The target is putative selenoprotein W 2a from Amblyomma.

Target sequence: MRLRPRFEDLKRRILAKVPHATVTGATGRTRSFEVEINGVAVYSKLKNDRFPNFEEVVTRVLEASEGKPVQPVTGTQ

Starting nanobody, numbered sequentially along the chain: QVKLEESGGGSVQAGGSLRLSCAASGHISSDYAIGWFRQVPGKEREGVARIRWDDDSTWYADSVRDRFTISQDNAKNTVYLQMNSLKLEDTAIYYCTLYRAGAVTILLDEAVWGQGTQVTVSS

Computed backbone of the complex, before any changes:
């Protein structure tokens, strides 16, 4: 499974809404798609066997950037 | 919870060297990295270098490759950034932070970044 195109897509969507976010993890070594916001785990592809809903991830990042508590991502795609 | 403290910043003339330290006060899990980031006022933070705790693999931004070296000392629970051949554009506040290397990590919180350590390069 190639994860880099999905990572770059998600990063692009996040930066479009939250341009000052730092998005990292593009090493090409992971075979999972685990998502953390400010160190808080919000999604696990290992547990769900599906990619997260990217729009929901962007929403959670935007909410966190506004000072709201970090919320989990429950939707898949 | 692991706490990180940056030190080693200061003023230096262009062409000089500095060594930054990032001391951790707790256990670091194997799938984590310590990364150095820097910020120039008015610009976003950018990644400089990182090292994975489990296998010592490194990454460097192109702008610092061959001038900066990241390393770790497991006995002291500390990561170092050796900065050689410093340039004016290396002037910034340098931060270290811990993040899961195998994850998509989004860093937004001011508390994640701490106070940082100032590096000033002058001609």
């Amino acid at each position: 499974m190639r994860l880099r195109p999905r990572f770059e897509d998600l990063k692009r969507r996040i930066l479009a809404k939250v341009p000052h976010a730092t998005v990292t993890g593009a090493t090409g070594r992971t075979r999972s798609f685990e998502v953390e916001i400010n160190g808080v785990a919000v999604y696990s592809k290992l547990k769900n066997d599906r990619f997260p809903n990217f729009e929901e991830v962007v929403t959670r990042v935007l909410e966190a950037s506004e000072g709201k508590p970090v919320q989990p991502v429950t939707g898949t795609q | 919870q692991v706490k990180l403290e940056e030190s080693g910043g200061g003023s230096v003339q262009a062409g000089g060297s500095l060594r930054l330290s990032c001391a951790a006060s707790g256990h670091i899990s194997s799938d984590y990295a310590i990364g150095w980031f820097r910020q120039v006022p008015g610009k976003e933070r950018e990644g400089v270098a990182r090292i994975r705790w489990d296998d010592d693999s490194t990454w460097y931004a192109d702008s610092v490759r061959d001038r900066f070296t990241i390393s770790q000392d497991n006995a002291k629970n500390t990561v170092y950034l050796q900065m050689n051949s410093l340039k004016l554009e290396d002037t910034a506040i340098y931060y270290c932070t811990l993040y899961r290397a195998g994850a998509v990590t989004i860093l937004l919180d001011e508390a994640v970044w701490g106070q940082g350590t100032q590096v000033t390069v002058s001609s």

All structures and binding outcomes here are computed predictions, not measurements.

## Mutant 1: D55L, G102F, L108G

In the starting design, the first baseline, CDR2 residue D55 forms a salt bridge with target R29. In CDR3, G102 grazes target T30 and S32, while L108 rests against target A21, V61, A64 and S65 and hydrogen-bonds to N38 through its backbone.

The mutant is a poorer predicted binder and is dropped. It has no reliable pose. Losing the salt bridge or leucine's hydrophobic contact could be responsible, but the replacements cannot be separated.

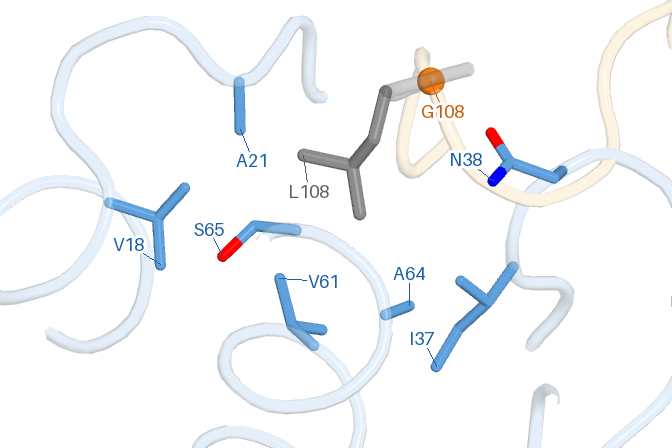
L108G overlaid on the baseline pose near target A21, V61, A64 and S65, with the old side chain gray, the new residue orange and target residues blue. Here and below, any dashes link polar atoms that lie close in one sampled model; the discussion ignores those that don't recur across predictions.

## Mutant 2: V104N

Binder V104 sits against target F7, F33 and V35, and its backbone pairs with target E34 and E36.

The modelled interaction gets much weaker, so valine stays. No dependable pose emerges, probably because a polar amide is costly to bury among hydrophobic side chains.

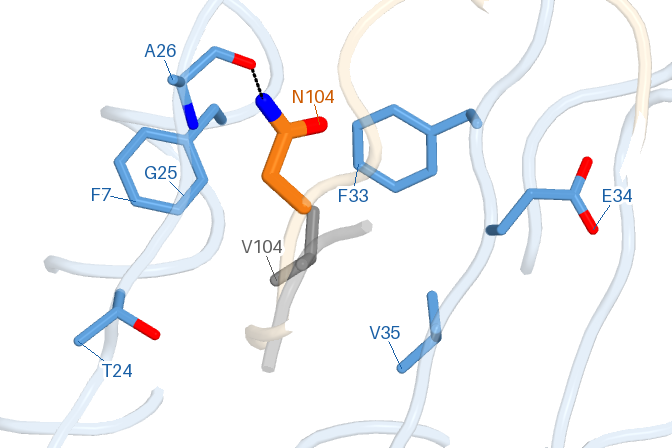
V104N beside target F7, F33 and V35.

## Mutant 3: I106F, L107I

Binder I106 contacts target I14, V23, I37 and V61 and forms backbone hydrogen bonds with E36 and N38. Binder L107 pairs with the backbone of target T22.

The combination is predicted to be deleterious and is discarded. Its placement is uncertain. Phenylalanine may crowd the hydrophobic pocket, although the shifted branch at 107 could also contribute.

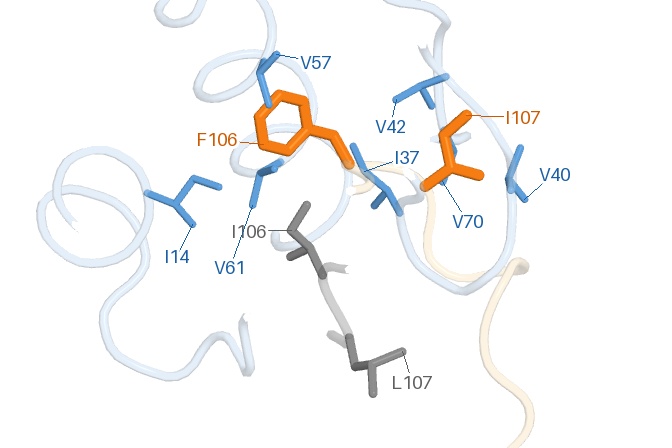
I106F and L107I overlaid on the baseline pose near target I14, I37 and V61.

## Mutant 4: V104Y

Tyrosine replaces the binder valine that lies against target F7, F33 and V35.

The result is a poorer predicted binder, and the baseline stands. The complex cannot be modelled reliably. Together with V104N, this suggests that the site prefers a side chain both compact and nonpolar.

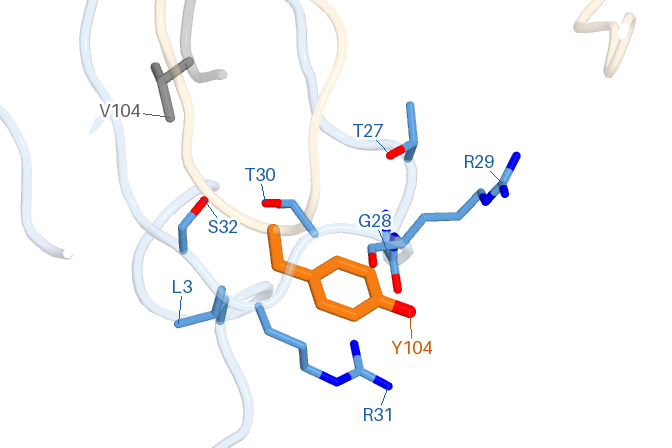
V104Y overlaid on the baseline pose, with target L3 and T27 through S32.

## Mutant 5: A103G, V112N

In CDR3, A103 touches target E34 and E36, and V112 touches target N38.

The modelled interaction gets stronger, making this mutant the baseline. G103 now pairs with the backbone of target A26, and N112 hydrogen-bonds to target N38. Elsewhere, binder D31 gains a salt bridge with target R29, while binder R50 and G102 bond to the backbones of target G25 and F33, respectively. Glycine may let the loop settle closer, but neither replacement is tested alone.

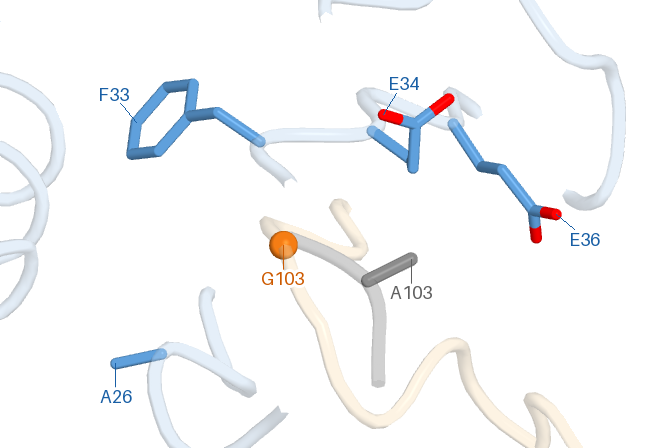
A103G with target A26, F33, E34 and E36.

## Mutant 6: D109G, N112V

Binder D109 and N112, late in CDR3, both hydrogen-bond to target N38.

Replacing them together is predicted to be strongly deleterious, and the baseline is kept. Neither new residue can form a side-chain hydrogen bond, but without a trustworthy pose it is unclear whether this explains the result.

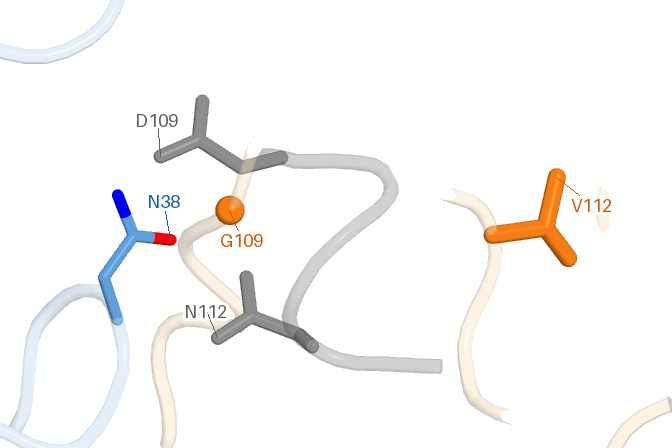
D109G and N112V overlaid on the baseline pose beside target N38.

## Mutant 7: G102N, G103H, I106N

The backbone of binder G102 bonds to target S32, F33 and E34, and that of G103 to target A26. Binder I106 occupies the pocket lined by target I14, V23, I37 and V61.

This mutant is a far poorer predicted binder and is set aside. No clear binding mode is found. Side chains may obstruct the glycines' close approach, and asparagine probably suits the nonpolar pocket badly.

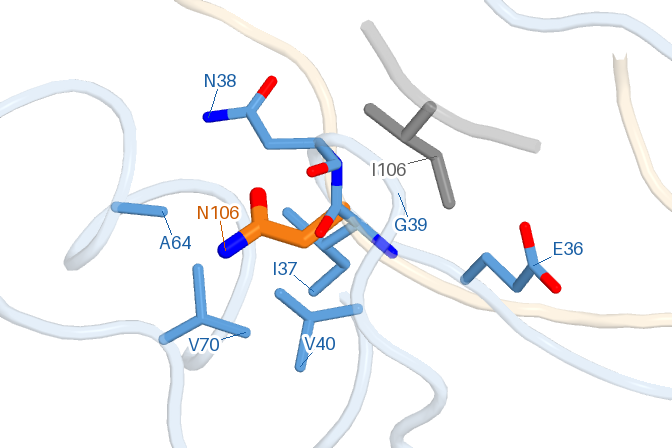
I106N overlaid on the baseline pose near target E36, I37 and N38.

## Mutant 8: A101S, D109G

Binder A101 makes only glancing contact with target A26, T27 and G28, while binder D109 hydrogen-bonds to target N38.

The pair is predicted to be beneficial and is carried forward. S101 just brushes target A26, G109 has no persistent contact, and binder L108 stops packing against target N38. These contacts do not explain the gain, but the hydrogen bond from 109 is evidently dispensable here.

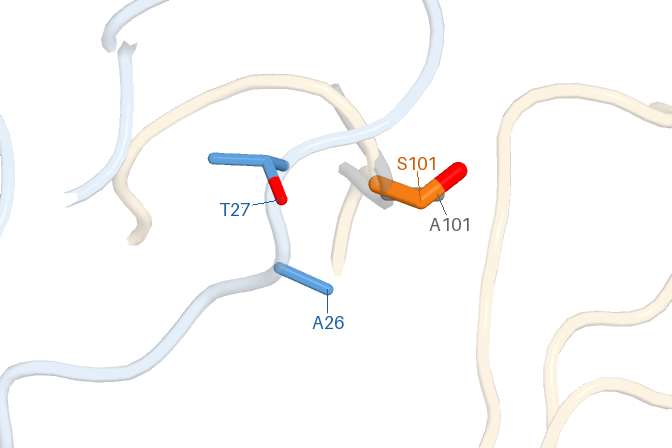
A101S near target A26 and T27.

## Mutant 9: R50K

R50, in CDR2, lies against target A26 in the current baseline.

The replacement is predicted to be neutral and is not adopted. K50 hydrogen-bonds to target T24 and the backbone of G25, suggesting that either long, positively charged side chain can serve.

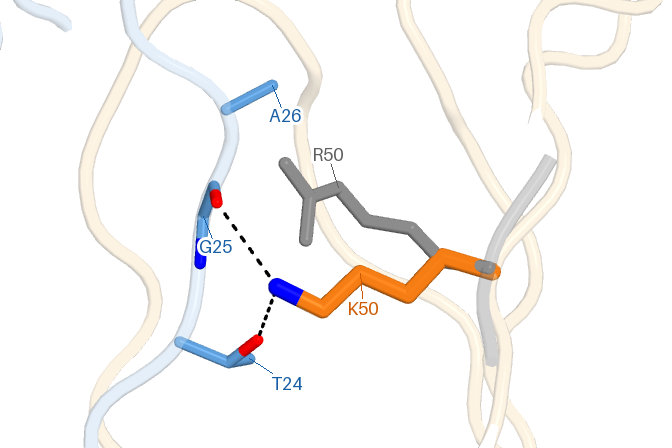
R50K with target T24, G25 and A26.

## Mutant 10: L107Y

Binder L107 engages target T22 through backbone hydrogen bonding.

With tyrosine, the modelled interaction gets much weaker, and leucine is retained. The backbone bond survives, and binder Y99 and N112 gain packing against target A26 and N38, respectively. However, binder I106 loses contact with target I37, so the bulky ring may disturb how its neighbour sits in the pocket.

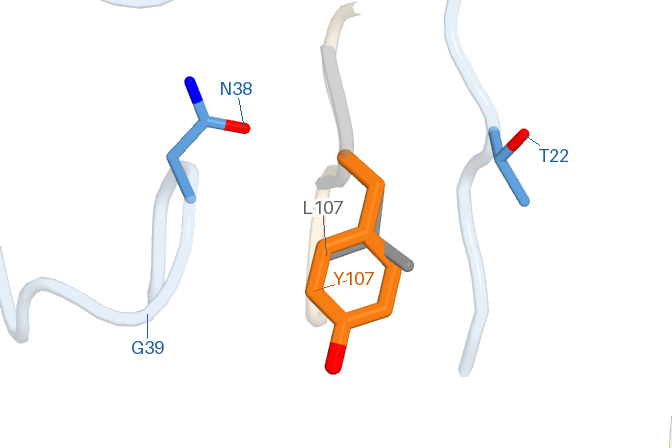
L107Y beside target T22, N38 and G39.

## Mutant 11: D31L, T105A, L107V

D31, in CDR1, has no lasting target contact in this baseline. Binder T105 and L107 pair with the backbones of target T24 and T22.

The set is predicted to be highly deleterious and is rejected. Both pairings persist, L31 stays unengaged, and binder N112 gains packing against target N38. However, binder G102 loses its backbone bonds to target F33 and E34, and binder Y99 leaves target G25. CDR3 may shift, though no single replacement can be blamed.

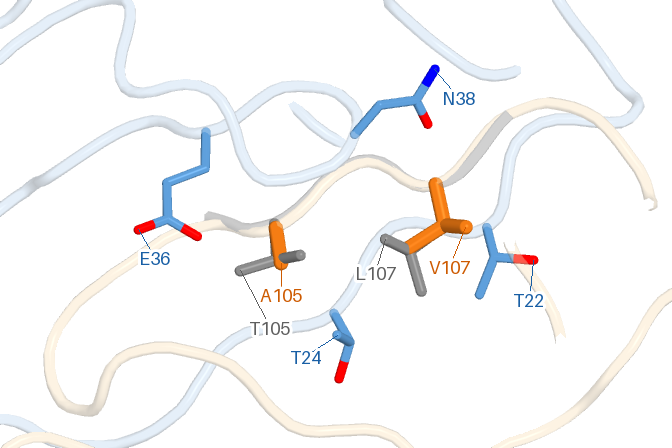
T105A and L107V with target T22, T24, E36 and N38.

## Mutant 12: R100Y, L108Y

Binder R100 lies across target E34 and E36. Binder L108 contacts target A21 and the helix residues V61, A64 and S65.

The modelled interaction gets weaker, leaving the baseline unchanged. Y100 touches only target E34, while Y108 trades target V61 and A64 for V18 and H20. Binder E44 gains a hydrogen bond to target H20, but binder G102 loses backbone bonds to target A26 and F33. Removing positive charge near the glutamates and drawing 108 away from the helix are both plausible costs.

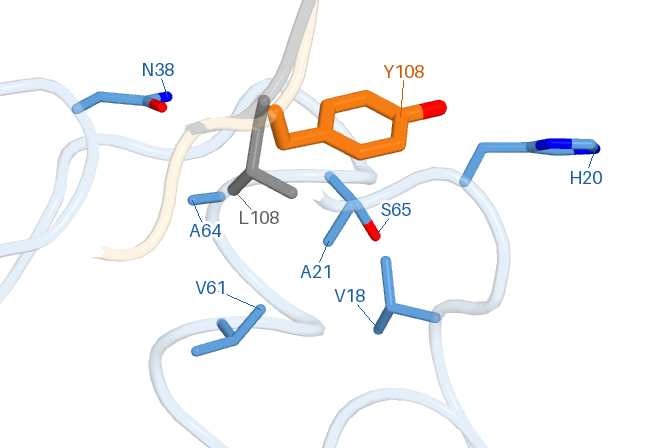
L108Y among target V18, H20, A21, V61 and S65.

## Mutant 13: T105N

Binder T105 pairs its backbone with T24, in a target strand.

Asparagine gives a poorer predicted binder, so threonine remains. That pairing holds, but backbone bonds from binder G102 to target F33 and from binder G103 to target A26 disappear. Beta-branched threonine favors an extended backbone and may help keep the loop aligned.

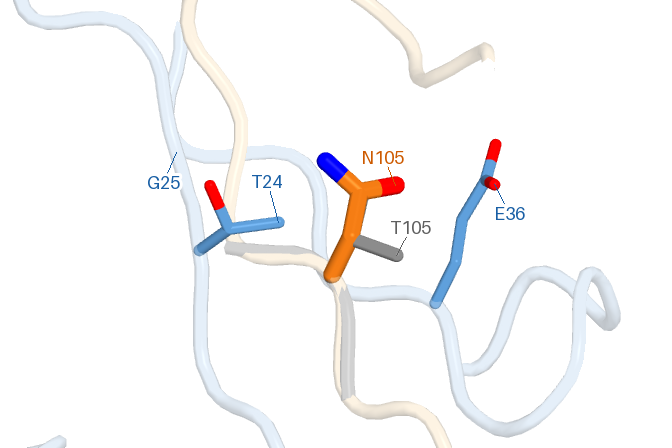
T105N near target T24, G25 and E36.

## Mutant 14: R100N, L108Q

Polar amides replace binder R100, which contacts target E34 and E36, and binder L108, which covers target A21, V61, A64 and S65.

The effect is predicted to be strongly deleterious, and neither replacement is kept. The pose is unresolved. As in mutant 12, lost charge complementarity, lost hydrophobic packing or both may be responsible.

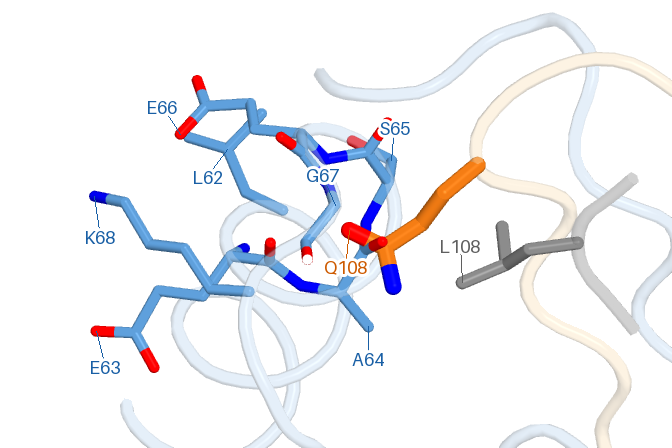
L108Q overlaid on the baseline pose near target L62 through K68.

## Mutant 15: Y99L

Y99, near the start of CDR3, rests on target T24 and G25.

The mutant is a far better predicted binder and becomes the baseline. L99 touches only target T24. Binder Y32 and R52 gain contacts with target E36 and G28, respectively, and binder E44 switches from packing to hydrogen bonding with target H20. Binder V104 loses contact with target L10. The smaller leucine may let the surrounding loops fit more closely against the target.

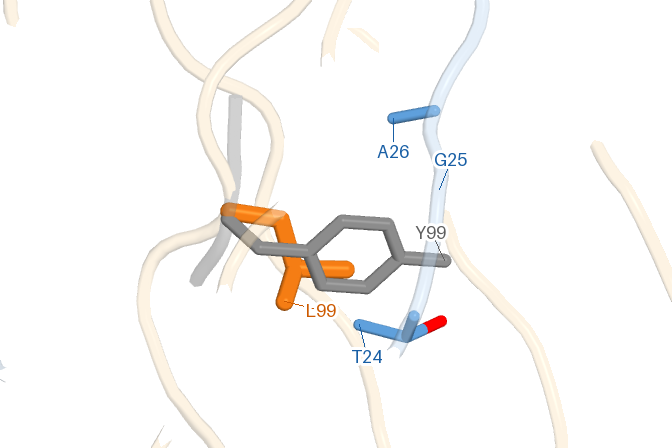
Y99L with target T24, G25 and A26.

## Mutant 16: R52A

R52, in CDR2, leans on the target loop at T27 and G28.

The modelled interaction is essentially unchanged, and the baseline holds. A52 makes no consistent contact, suggesting that arginine's packing brings little net benefit.

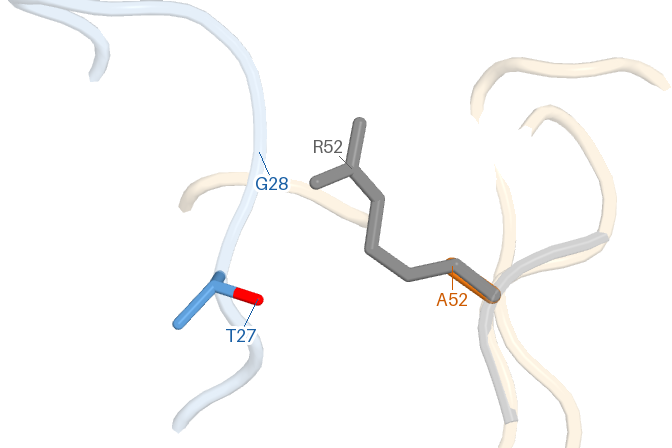
R52A beside target T27 and G28.

## Mutant 17: R52N, L108I, N112V

Binder R52 touches target T27 and G28, and binder L108 contacts target A21, V61, A64 and S65. Binder N112 both packs against and hydrogen-bonds to target N38.

Together the replacements are predicted to be beneficial, and all enter the baseline. N52 hydrogen-bonds to the backbone of target T27. I108 retains target V61 and S65 and the backbone bond to N38, against which binder V112 also packs. The new CDR2 bond may help, but its contribution is not isolated. Notably, G109 and V112, strongly deleterious together in the prediction for mutant 6, now coexist, so their effect appears to depend on the surrounding sequence.

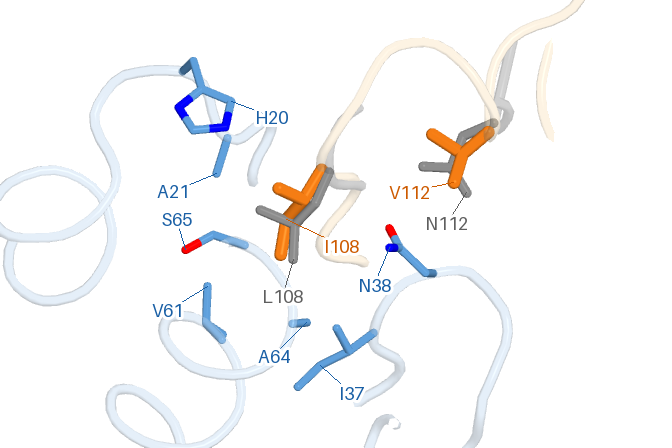
L108I and N112V with target A21, N38, V61 and S65.

## Mutant 18: Y32K, G103S, L107V

Y32, in CDR1, lies against target E36 and hydrogen-bonds to it. Binder G103 and L107 pair with the backbones of target A26 and T22.

A much poorer predicted binder results, and it is dropped. No convincing pose is obtained. Losing the aromatic contact or crowding position 103 could contribute, as could L107V, which also appears in mutant 11.

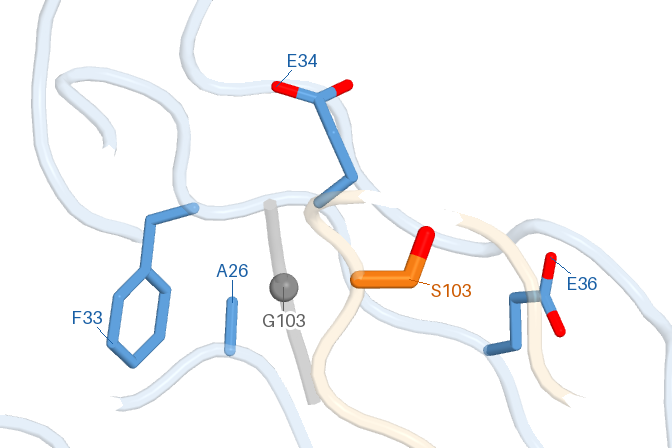
G103S near target A26, F33, E34 and E36.

## Final design and target preferences

Mutant 17 is the best design overall and a far better predicted binder than the start. It carries R52N, Y99L, A101S, A103G, L108I and D109G, with valine restored at 112.

Final sequence: QVKLEESGGGSVQAGGSLRLSCAASGHISSDYAIGWFRQVPGKEREGVARINWDDDSTWYADSVRDRFTISQDNAKNTVYLQMNSLKLEDTAIYYCTLLRSGGVTILIGEAVWGQGTQVTVSS

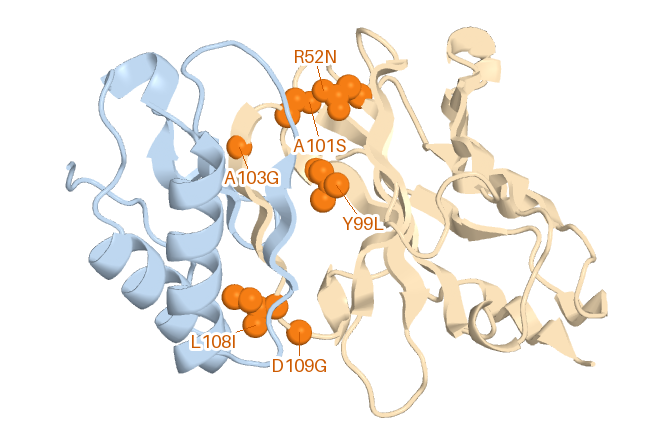
The final complex, with the target pale blue, the binder pale orange and side chains that differ from the start as orange spheres.

The predictions favor an extended CDR3 whose residues 102 to 108 hydrogen-bond through their backbone along target T22 to T27 and S32 to N38. Aliphatic side chains anchor this stretch: valine at 104 against target F7 and F33, isoleucine at 106 among target I14, V23, I37 and V61, and leucine or isoleucine at 108 against the target helix. Threonine at 105 and leucine at 107 appear to support this arrangement, as do glycines at 102 and 103, although the glycines are tested only alongside other changes.

Leucine at binder position 99, against target T24, gives the clearest predicted gain from a single replacement. The favored design also keeps binder R100 and Y32 at the acidic patch formed by target E34 and E36, and framework F37 and W113 against target T22. Binder positions 50 and 52 tolerate the replacements tried, while 109 and 112 depend on context.

The predictions disfavor asparagine or tyrosine at 104, asparagine at 105 and tyrosine at 107. Combined replacements also caution against polar or aromatic residues at 106 and 108, glycine at 108, larger residues at 102 and 103, and loss of the positive charge at 100.